Designing a nanobody against a bacterial protein adenylyltransferase

This site on a bacterial protein adenylyltransferase poses a mixed chemical problem. Its helices and loops present greasy side chains beside charged groups and exposed backbone, so a nanobody must cover nonpolar surface without stranding polar atoms. All structures and binding effects here are predictions from computer models, not measurements.

Target sequence: MEKDFFEEYIKHTEPEKKEKAYAWSIGIGLQDVDGIKPSKYLIETAKQNIEGEISLEQAEKMITAYYEEKPSRDEERNKEADEVALRITRIITEPAFSFTPNEYLSIHYRLFKGIYSHAGQIREYNITKKEWILNEKSVTYGSFSELFKTLEYDLSQEKSFNYKNLNMDEIIKHLALFVSKLWQIHVFAEGNTRTTAVFFIKYLKTLGFEVGNELFSEHSWYFRNALVRANYNDLKNGVFKTTEYLEKFLRNLLLGEKNILKNRDLHI

Starting nanobody: EVQLVESGGGLVQAGGSLRLSCAASGSINFFLKAGWYRQAPGKQRVVVASINLQGNADYSNSVKGRFTISRDNAKNTVYLQMNSLKPEDTAVYYCWLRFFLGKEYWGQGTQVTVSS

Modelled complex:
């Protein structure tokens, strides 16, 4: 549904408007990973920004005023969805990016300041999260006592990784492993998938990839479930972690492949 | 050490066709995005066409319907098929390639001259 609102900008308009439309589509689509949806008002505000009629700063003020005027407009967390969608759009279009643990924490802060009291803060307790595709079982997430060390280690390993002489299949597999391990740490109490996606999108751009297409707008929930399957073992029942599904998502995202992305295929 | 070899330019009559090629050579790199730019005498270099890894192409309004950009990933080559050429298409044409790990390269340029 939201894809249809920006399709005209993606297929038939100037490159600048096309880039803005893709960025908004990503910001809006990523709200699916937490089961929330932006308001219709955000969709119309995004169109004004795409057209060049307003800046992102003006759009943010409009969203704030929209909910201040009538707080009951915030239904099913659509205020959160609106604000985070806009903040994602801003962050992924910014050229600045540092491949560091502090950048990862800063992205979470920027996405969730004023929304989560823990914005930008590493959790101080262990978590579990029931997953429908795992029959209500949970991935094992990072230990609260090792979160920053693990984040620092994983990012340093990727920073030193040698991509020379890899073919595209090997690159896709490696990127799937990297992003799945980064996500598995689950540094924060909430907002881990949206933060990981934003960090990963900016990283992919530094590698020279374009990330402007419908994958995050239409398949963010598949992306989330693929990360789950990349990190879940149940050896007693013959379930093994696999990056297979995440690789399909990345091939569609980065290479323009047309692999079928069905969430029910990820169910154990 | 990537090297770009441009070819296919030259002199052609209005209404004619040319096909430009830009072949990338080097160890292991493959390009993620490519484009053709042109610079007429006394003017700024402007984009003509671009194509990304996914095969999506963009064209300037002045060449839509007449020019086609394509890529051959196995040969690390990008092409510009130029049909229905007009004298205003006269320019030096430069290929531009973005490789994995974000490195960008420009070709030396190839002259296209369209006579009336």
């Amino acid at each position: 549904m939201e894809k249809d609102f920006f399709e005209e900008y993606i297929k038939h308009t100037e490159p600048e408007k096309k880039e803005k439309a893709y960025a908004w589509s990503i910001g809006i689509g990523l709200q699916d990973v937490d089961g929330i949806k932006p308001s219709k008002y955000l969709i119309e505000t995004a169109k004004q920004n795409i057209e060049g009629e307003i800046s992102l700063e003006q759009a943010e003020k409009m969203i704030t005023a929209y909910y201040e005027e009538k707080p009951s407009r915030d239904e099913e967390r659509n205020k959160e969805a609106d604000e985070v969608a806009l903040r994602i759009t801003r962050i992924i279009t910014e050229p600045a990016f540092s491949f560091t643990p502090n950048e990862y924490l800063s992205i979470h802060y920027r996405l969730f300041k004023g929304i989560y009291s823990h914005a930008g803060q590493i959790r101080e307790y262990n978590i579990t999260k029931k997953e429908w595709i795992l029959n209500e079982k949970s991935v094992t997430y990072g230990s609260f006592s090792e979160l920053f060390k693990t984040l620092e280690y994983d990012l340093s390993q990727e920073k030193s990784f040698n991509y020379k002489n890899l073919n595209m299949d090997e690159i896709i597999k490696h990127l799937a492993l990297f992003v799945s391990k980064l996500w598995q740490i689950h540094v924060f109490a909430e907002g881990n998938t949206r933060t990981t996606a934003v960090f990963f999108i900016k990283y992919l751009k530094t590698l020279g990839f374009e990330v402007g297409n419908e994958l995050f707008s239409e398949h963010s929930w598949y992306f989330r479930n693929a990360l789950v399957r990349a990190n879940y073992n149940d050896l007693k029942n013959g379930v093994f972690k696999t990056t297979e599904y995440l690789e399909k998502f990345l091939r569609n995202l980065l290479l323009g492949e047309k692999n079928i992305l069905k969430n029910r295929d990820l169910h154990i | 050490e990537v090297q770009l070899v441009e070819s296919g330019g030259g002199l052609v009559q209005a209404g004619g066709s040319l096909r430009l090629s830009c072949a990338a050579s080097g160890s292991i790199n493959f390009f993620l995005k490519a484009g053709w730019y042109r610079q007429a005498p006394g003017k700024q270099r402007v984009v003509v066409a671009s194509i990304n890894l996914q095969g999506n192409a963009d064209y300037s309004n002045s060449v839509k319907g007449r020019f086609t950009i394509s890529r051959d990933n196995a040969k690390n080559t990008v092409y510009l098929q130029m049909n229905s050429l007009k004298p205003e298409d006269t320019a030096v044409y430069y290929c531009w390639l973005r490789f994995f790990l974000g490195k960008e390269y420009w070709g030396q340029g190839t002259q296209v001259t369209v006579s009336s």

Residues are numbered sequentially along each chain, not by an antibody scheme. Substitutions are always in the nanobody, and the starting sequence serves as the best design so far until another displaces it.

1. Problem: Is the G102→N design predicted to bind worse than the start? Solution: No, it is about equivalent. In CDR3, G102 makes a backbone hydrogen bond with target L207, whereas asparagine only grazes target residues K205 to G208. Binder L101 also loses contact with target Y163. The contacts do not explain why these losses cost so little, and the start is retained.

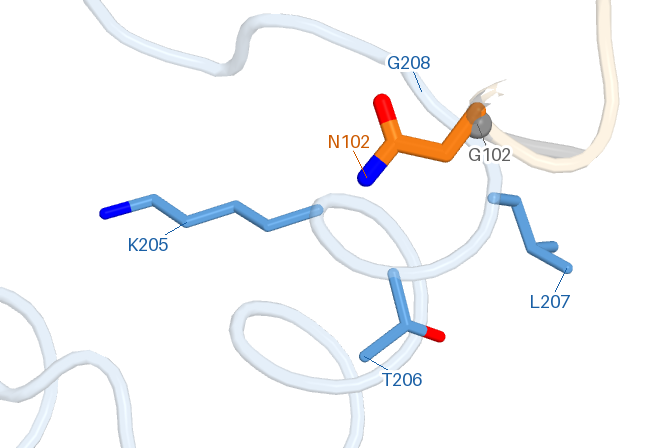
G102→N near target K205, T206, L207 and G208, with the old side chain gray, the new one orange and target residues blue. Each close-up shows one of several predicted models, with close polar atoms joined by dashes; the discussion ignores those that don't recur across predictions.

2. Problem: Should L53→F be considered a downgrade in predicted binding? Solution: No, it is essentially a lateral move. This CDR2 leucine rests against target F209 and L255, while phenylalanine keeps L255 and trades F209 for M168. Binder R98 gains a hydrogen bond to the target's G208 backbone, and binder Q54 leaves L255. One greasy contact seems to replace another, and the start stays.

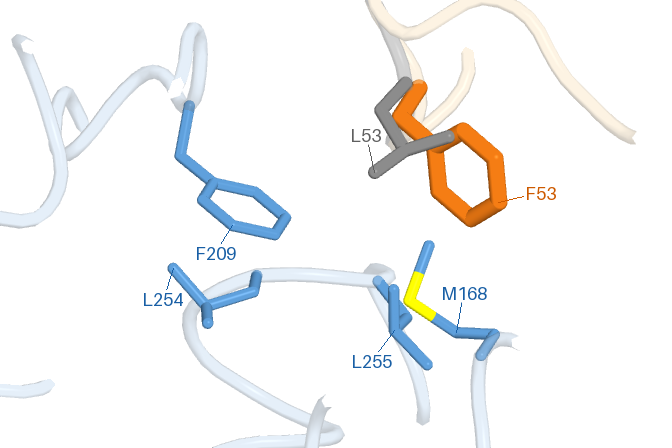
L53→F beside target M168, F209, L254 and L255.

3. Problem: Determine whether predicted binding rises after F30→W/Q54→T/F100→L/G102→A. Solution: No, it falls. In CDR1, tryptophan keeps target M168 but loses the I171 contact that F30 had. The shorter T54 gives up a hydrogen bond to the target's L253 backbone, and L100 in CDR3 no longer reaches target L207. A102 preserves its backbone bond. Any of these losses could contribute, and none of the substitutions is kept.

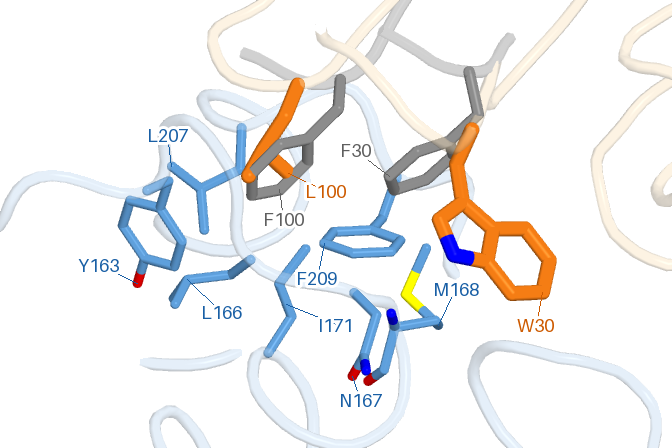
F100→L and F30→W among target Y163, M168, I171, L207 and F209.

4. Problem: What happens to modelled binding with L53→F/D58→G/R98→G/L101→M? Solution: It likely goes down. The glycines remove D58's salt bridge to target K18 and R98's contact with target G208. M101 leans on target L207 instead of Y163. Binder K33 also loses its salt bridge to target E210, and G102 its backbone bond. Since L53→F is neutral alone, the other substitutions are the likelier culprits. The start stands.

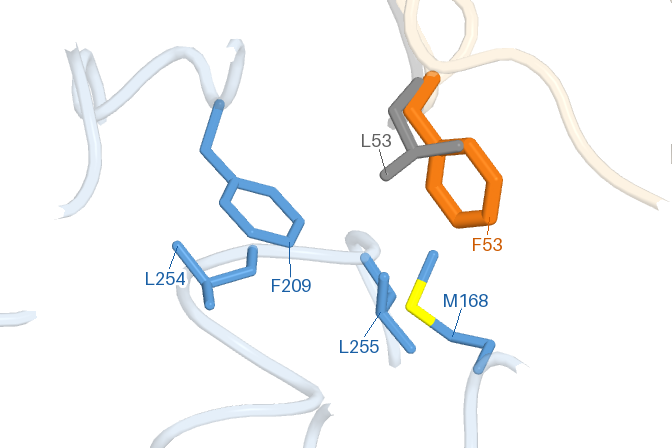
L53→F, one of this design's substitutions, near target M168, F209 and L255.

5. Problem: The claim is that F100→M and the best design so far are predicted to bind about equally. True or false? Solution: True. F100 sits in a hydrophobic cluster of target Y163, I171, L207 and F209, and flexible, nonpolar methionine reaches all but I171. A few nearby contacts fade, while binder Q54 gains a hydrogen bond to the target's E210 backbone. An aromatic ring appears dispensable here, but the design is not adopted.

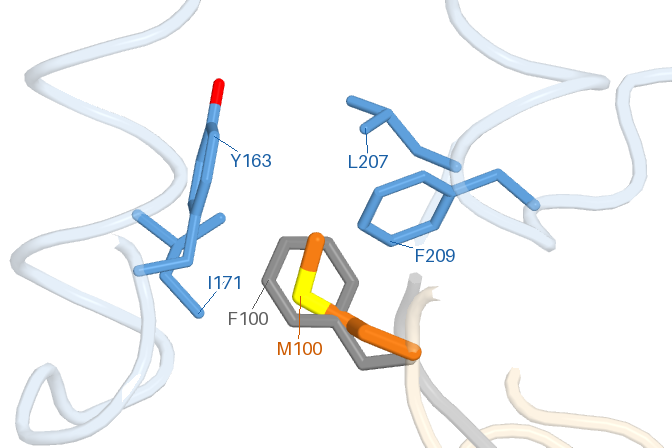
F100→M against target Y163, I171, L207 and F209.

6. Problem: Is the F100→I design expected to bind worse than the best design so far? Solution: No, it is equivalent. Isoleucine retains target Y163, I171 and F209 but misses L207, and binder L101 slips off Y163. In this background a smaller hydrophobe apparently covers enough of the cluster. The start remains in place.

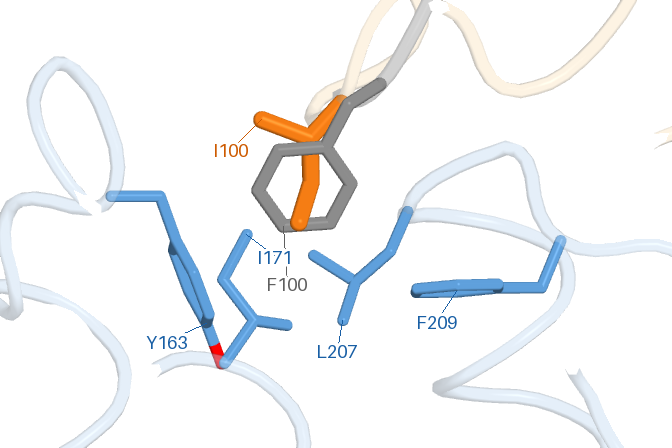
F100→I with target Y163, I171, L207 and F209.

7. Problem: We would like to know whether L32→T/N52→R/R98→Y/G102→S is a predicted downgrade. Solution: Yes, it is. L32 in CDR1 covers target G208 and F209, but threonine merely brushes G208. Y98 and S102 hold no lasting contact. R52 turns a hydrogen bond with target E210 into a salt bridge, yet binder K33 loses its own, so the charge pair may simply have moved. Small gains elsewhere seem not to compensate, and the design is dropped.

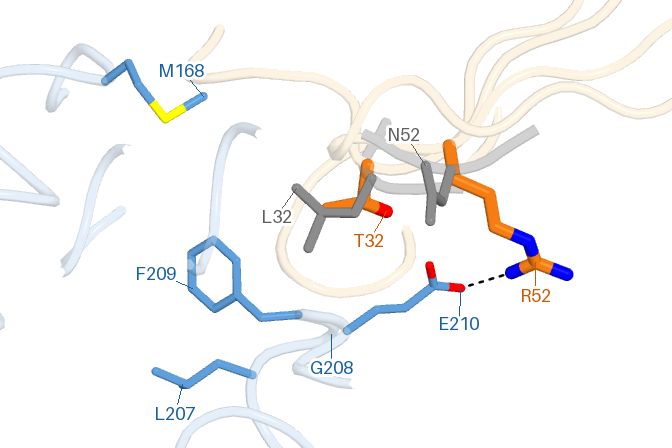
L32→T and N52→R near target G208, F209 and E210.

8. Problem: Determine whether predicted binding rises after F100→H. Solution: No, it falls sharply. The model cannot place this nanobody reliably, so there are no new contacts to read. Plausibly, histidine's polar ring nitrogens are costly to bury among target Y163, I171, L207 and F209. Phenylalanine stays.

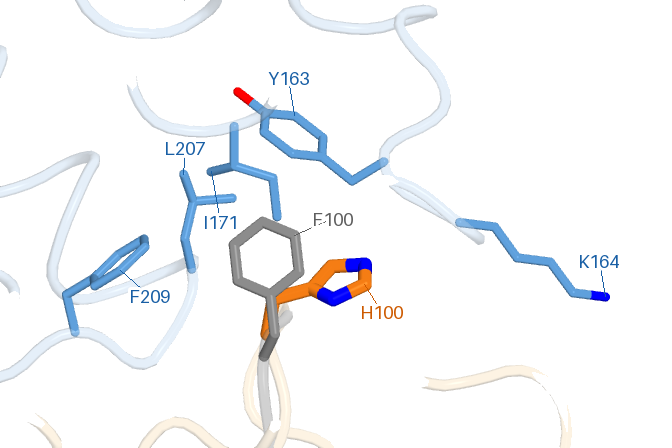
F100→H in an uncertain placement near target Y163, I171, L207 and F209.

9. Problem: What happens to modelled binding with F30→S? Solution: It likely goes up. Serine abandons the ring's contacts with target M168 and I171, and binder L53 leaves target F209. However, neighboring binder N29 now hydrogen bonds to the backbone of target L166 and M168 and lies against N167. Removing bulk may let CDR1 settle onto this loop. This becomes the best design so far.

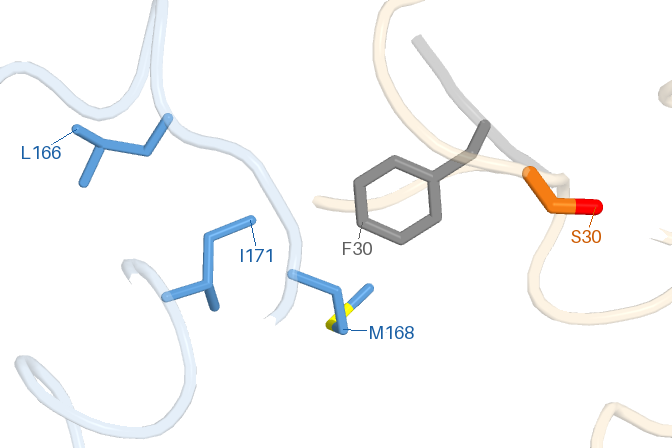
F30→S near target L166, M168 and I171.

10. Problem: The claim is that adding L53→I leaves predicted binding about equal to that of the best design so far. True or false? Solution: True. Both isomers touch target L255, which seems indifferent to where the side chain branches. The F30→S design is carried forward unchanged.

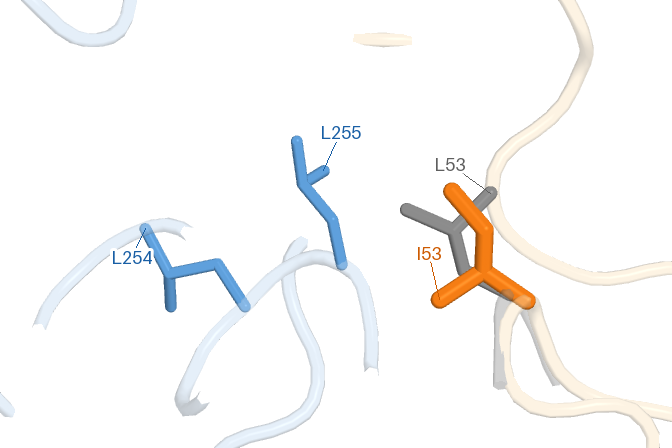
L53→I beside target L254 and L255.

11. Problem: With S30 in place, is the F100→I design predicted to bind worse than the best design so far? Solution: Yes, it is worse. Isoleucine holds target Y163 and F209 but loses I171 and L207. Binder N29 also lets go of target N167 and M168, despite small gains in CDR2. The same substitution is neutral in design 6, so its cost appears to depend on the surrounding residues. It is not kept here.

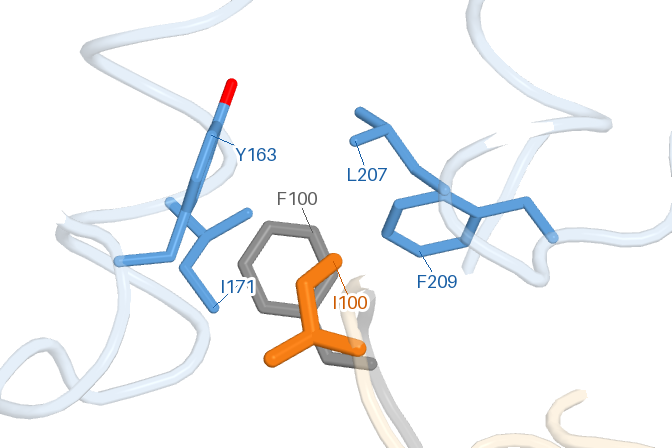
F100→I in the S30 background, with target Y163, I171, L207 and F209.

12. Problem: Should L53→W/F100→M/L101→M/G102→I be considered a downgrade in predicted binding? Solution: Yes, a large one. W53 adds target M168, and M100 touches the whole hydrophobic cluster. But M101 loses target Y163, I102 forfeits the backbone bond to target L207, and binder I28 and N29 lose contacts along target N165 to N167. The added bulk may unseat the loops, though no single substitution can be blamed. The F30→S design stays.

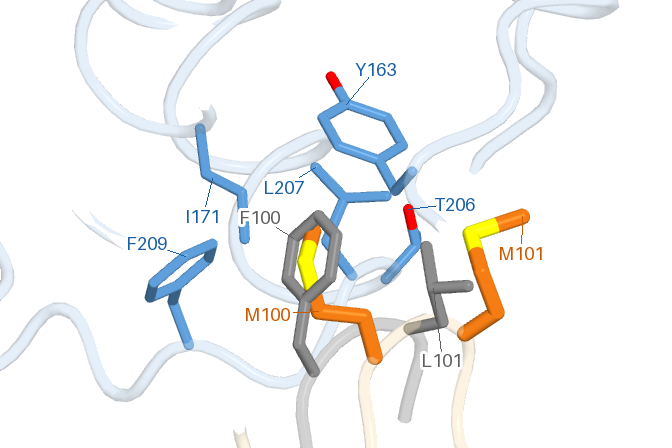
F100→M and L101→M near target Y163, I171, T206, L207 and F209.

13. Problem: Determine whether predicted binding rises after L53→I/F100→I/G102→N/K103→E. Solution: Yes, it rises. I53 keeps target L255, and I100 now reaches all four cluster residues. N102 replaces glycine's bond to target L207 with one to the T206 backbone. K103 has no steady partner, whereas E103 forms a salt bridge with target K164. Binder N29 shifts from target M168 to I171, and D58 loses its bridge to target K18.

The charge reversal is an attractive explanation, since the other substitutions bring no gain singly, but it is never tested alone. All four enter the best design so far.

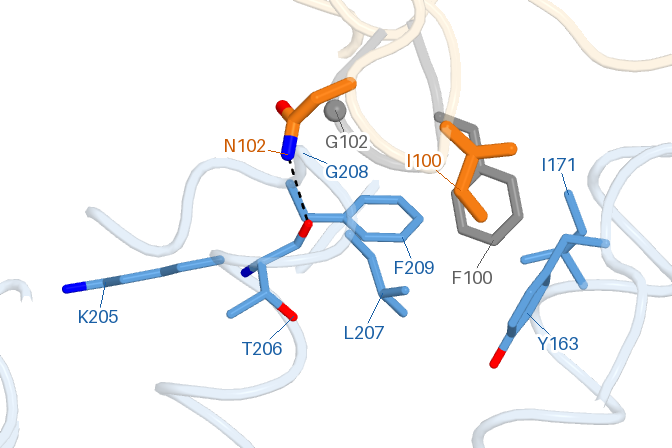
F100→I and G102→N among target Y163, I171, T206, L207 and F209.

14. Problem: What happens to modelled binding with I100→S? Solution: It likely goes down steeply. Serine only skims target I171 and L207 and leaves Y163 and F209 altogether. Binder N29 and Q54 each lose a contact too. A small polar group presumably cannot cover this greasy patch, so isoleucine is retained.

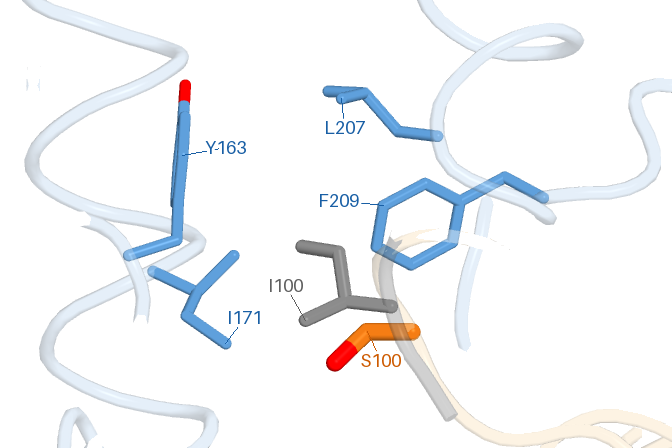
I100→S facing target Y163, I171, L207 and F209.

15. Problem: The claim is that I28→D/F99→Y/I100→L/N102→V and the best design so far are predicted to bind about equally. True or false? Solution: False; the variant is predicted to bind far worse. I28 in CDR1 lies along target N165, L166 and N167, but aspartate disengages. Y99 loses a faint touch on target L207, V102 gives up the bond to target T206, and binder R98 loses its bond to target G208. L100 keeps all four partners, so the trouble may lie elsewhere. Design 13 stays.

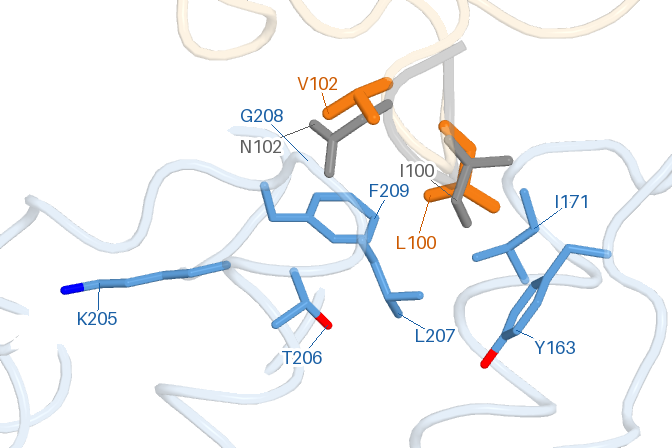
I100→L and N102→V near target Y163, I171, T206, L207 and F209.

16. Problem: Is the I28→K design expected to bind worse than the best design so far? Solution: No, it is better. Lysine keeps target N165, gives up L166 and N167, and forms no salt bridge, so the contacts do not explain the gain. The substitution is kept.

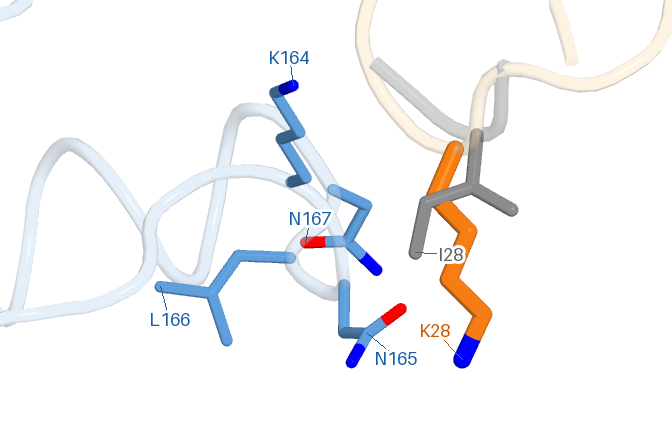
I28→K beside target K164, N165, L166 and N167.

The best design overall is design 16, which carries I28→K/F30→S/L53→I/F100→I/G102→N/K103→E. It is predicted to bind far better than the start, with a confidently modelled interface.

Final nanobody: EVQLVESGGGLVQAGGSLRLSCAASGSKNSFLKAGWYRQAPGKQRVVVASINIQGNADYSNSVKGRFTISRDNAKNTVYLQMNSLKPEDTAVYYCWLRFILNEEYWGQGTQVTVSS

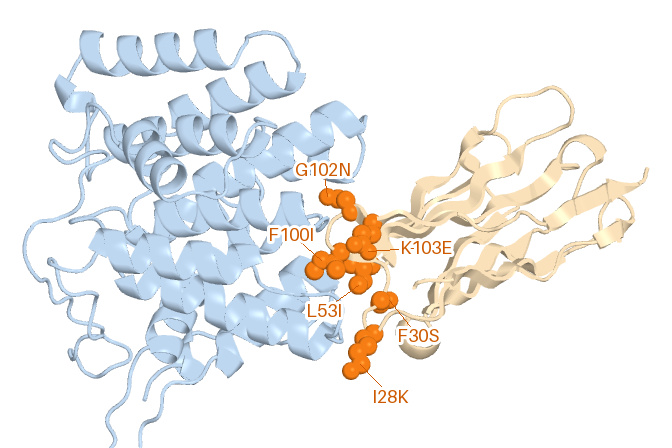
The whole final complex, with the target pale blue, the nanobody pale orange and side chains that differ from the start as orange spheres.

For this target, the predictions favor a sizeable nonpolar side chain at binder position 100, facing target Y163, I171, L207 and F209. Phenylalanine, methionine or isoleucine can serve, although isoleucine depends on its neighbors. Binder L32 covers target G208 and F209, and a hydrophobe at 53 meets target L255.

Around this core, the best models pair polar groups with the target's backbone: binder N29 with L166, Q54 with E210 and L253, R98 with G208, L101's backbone with L207, and N102 with T206. Binder K33 and N52 engage target E210, and E103 complements target K164. In CDR1, the predictions prefer a small serine at 30 and lysine at 28.

The clearest things to avoid are histidine and serine at 100. Aspartate at 28, tryptophan at 30, isoleucine or valine at 102, and replacements for R98 appear only in combinations predicted to bind worse, so they warrant caution rather than individual blame.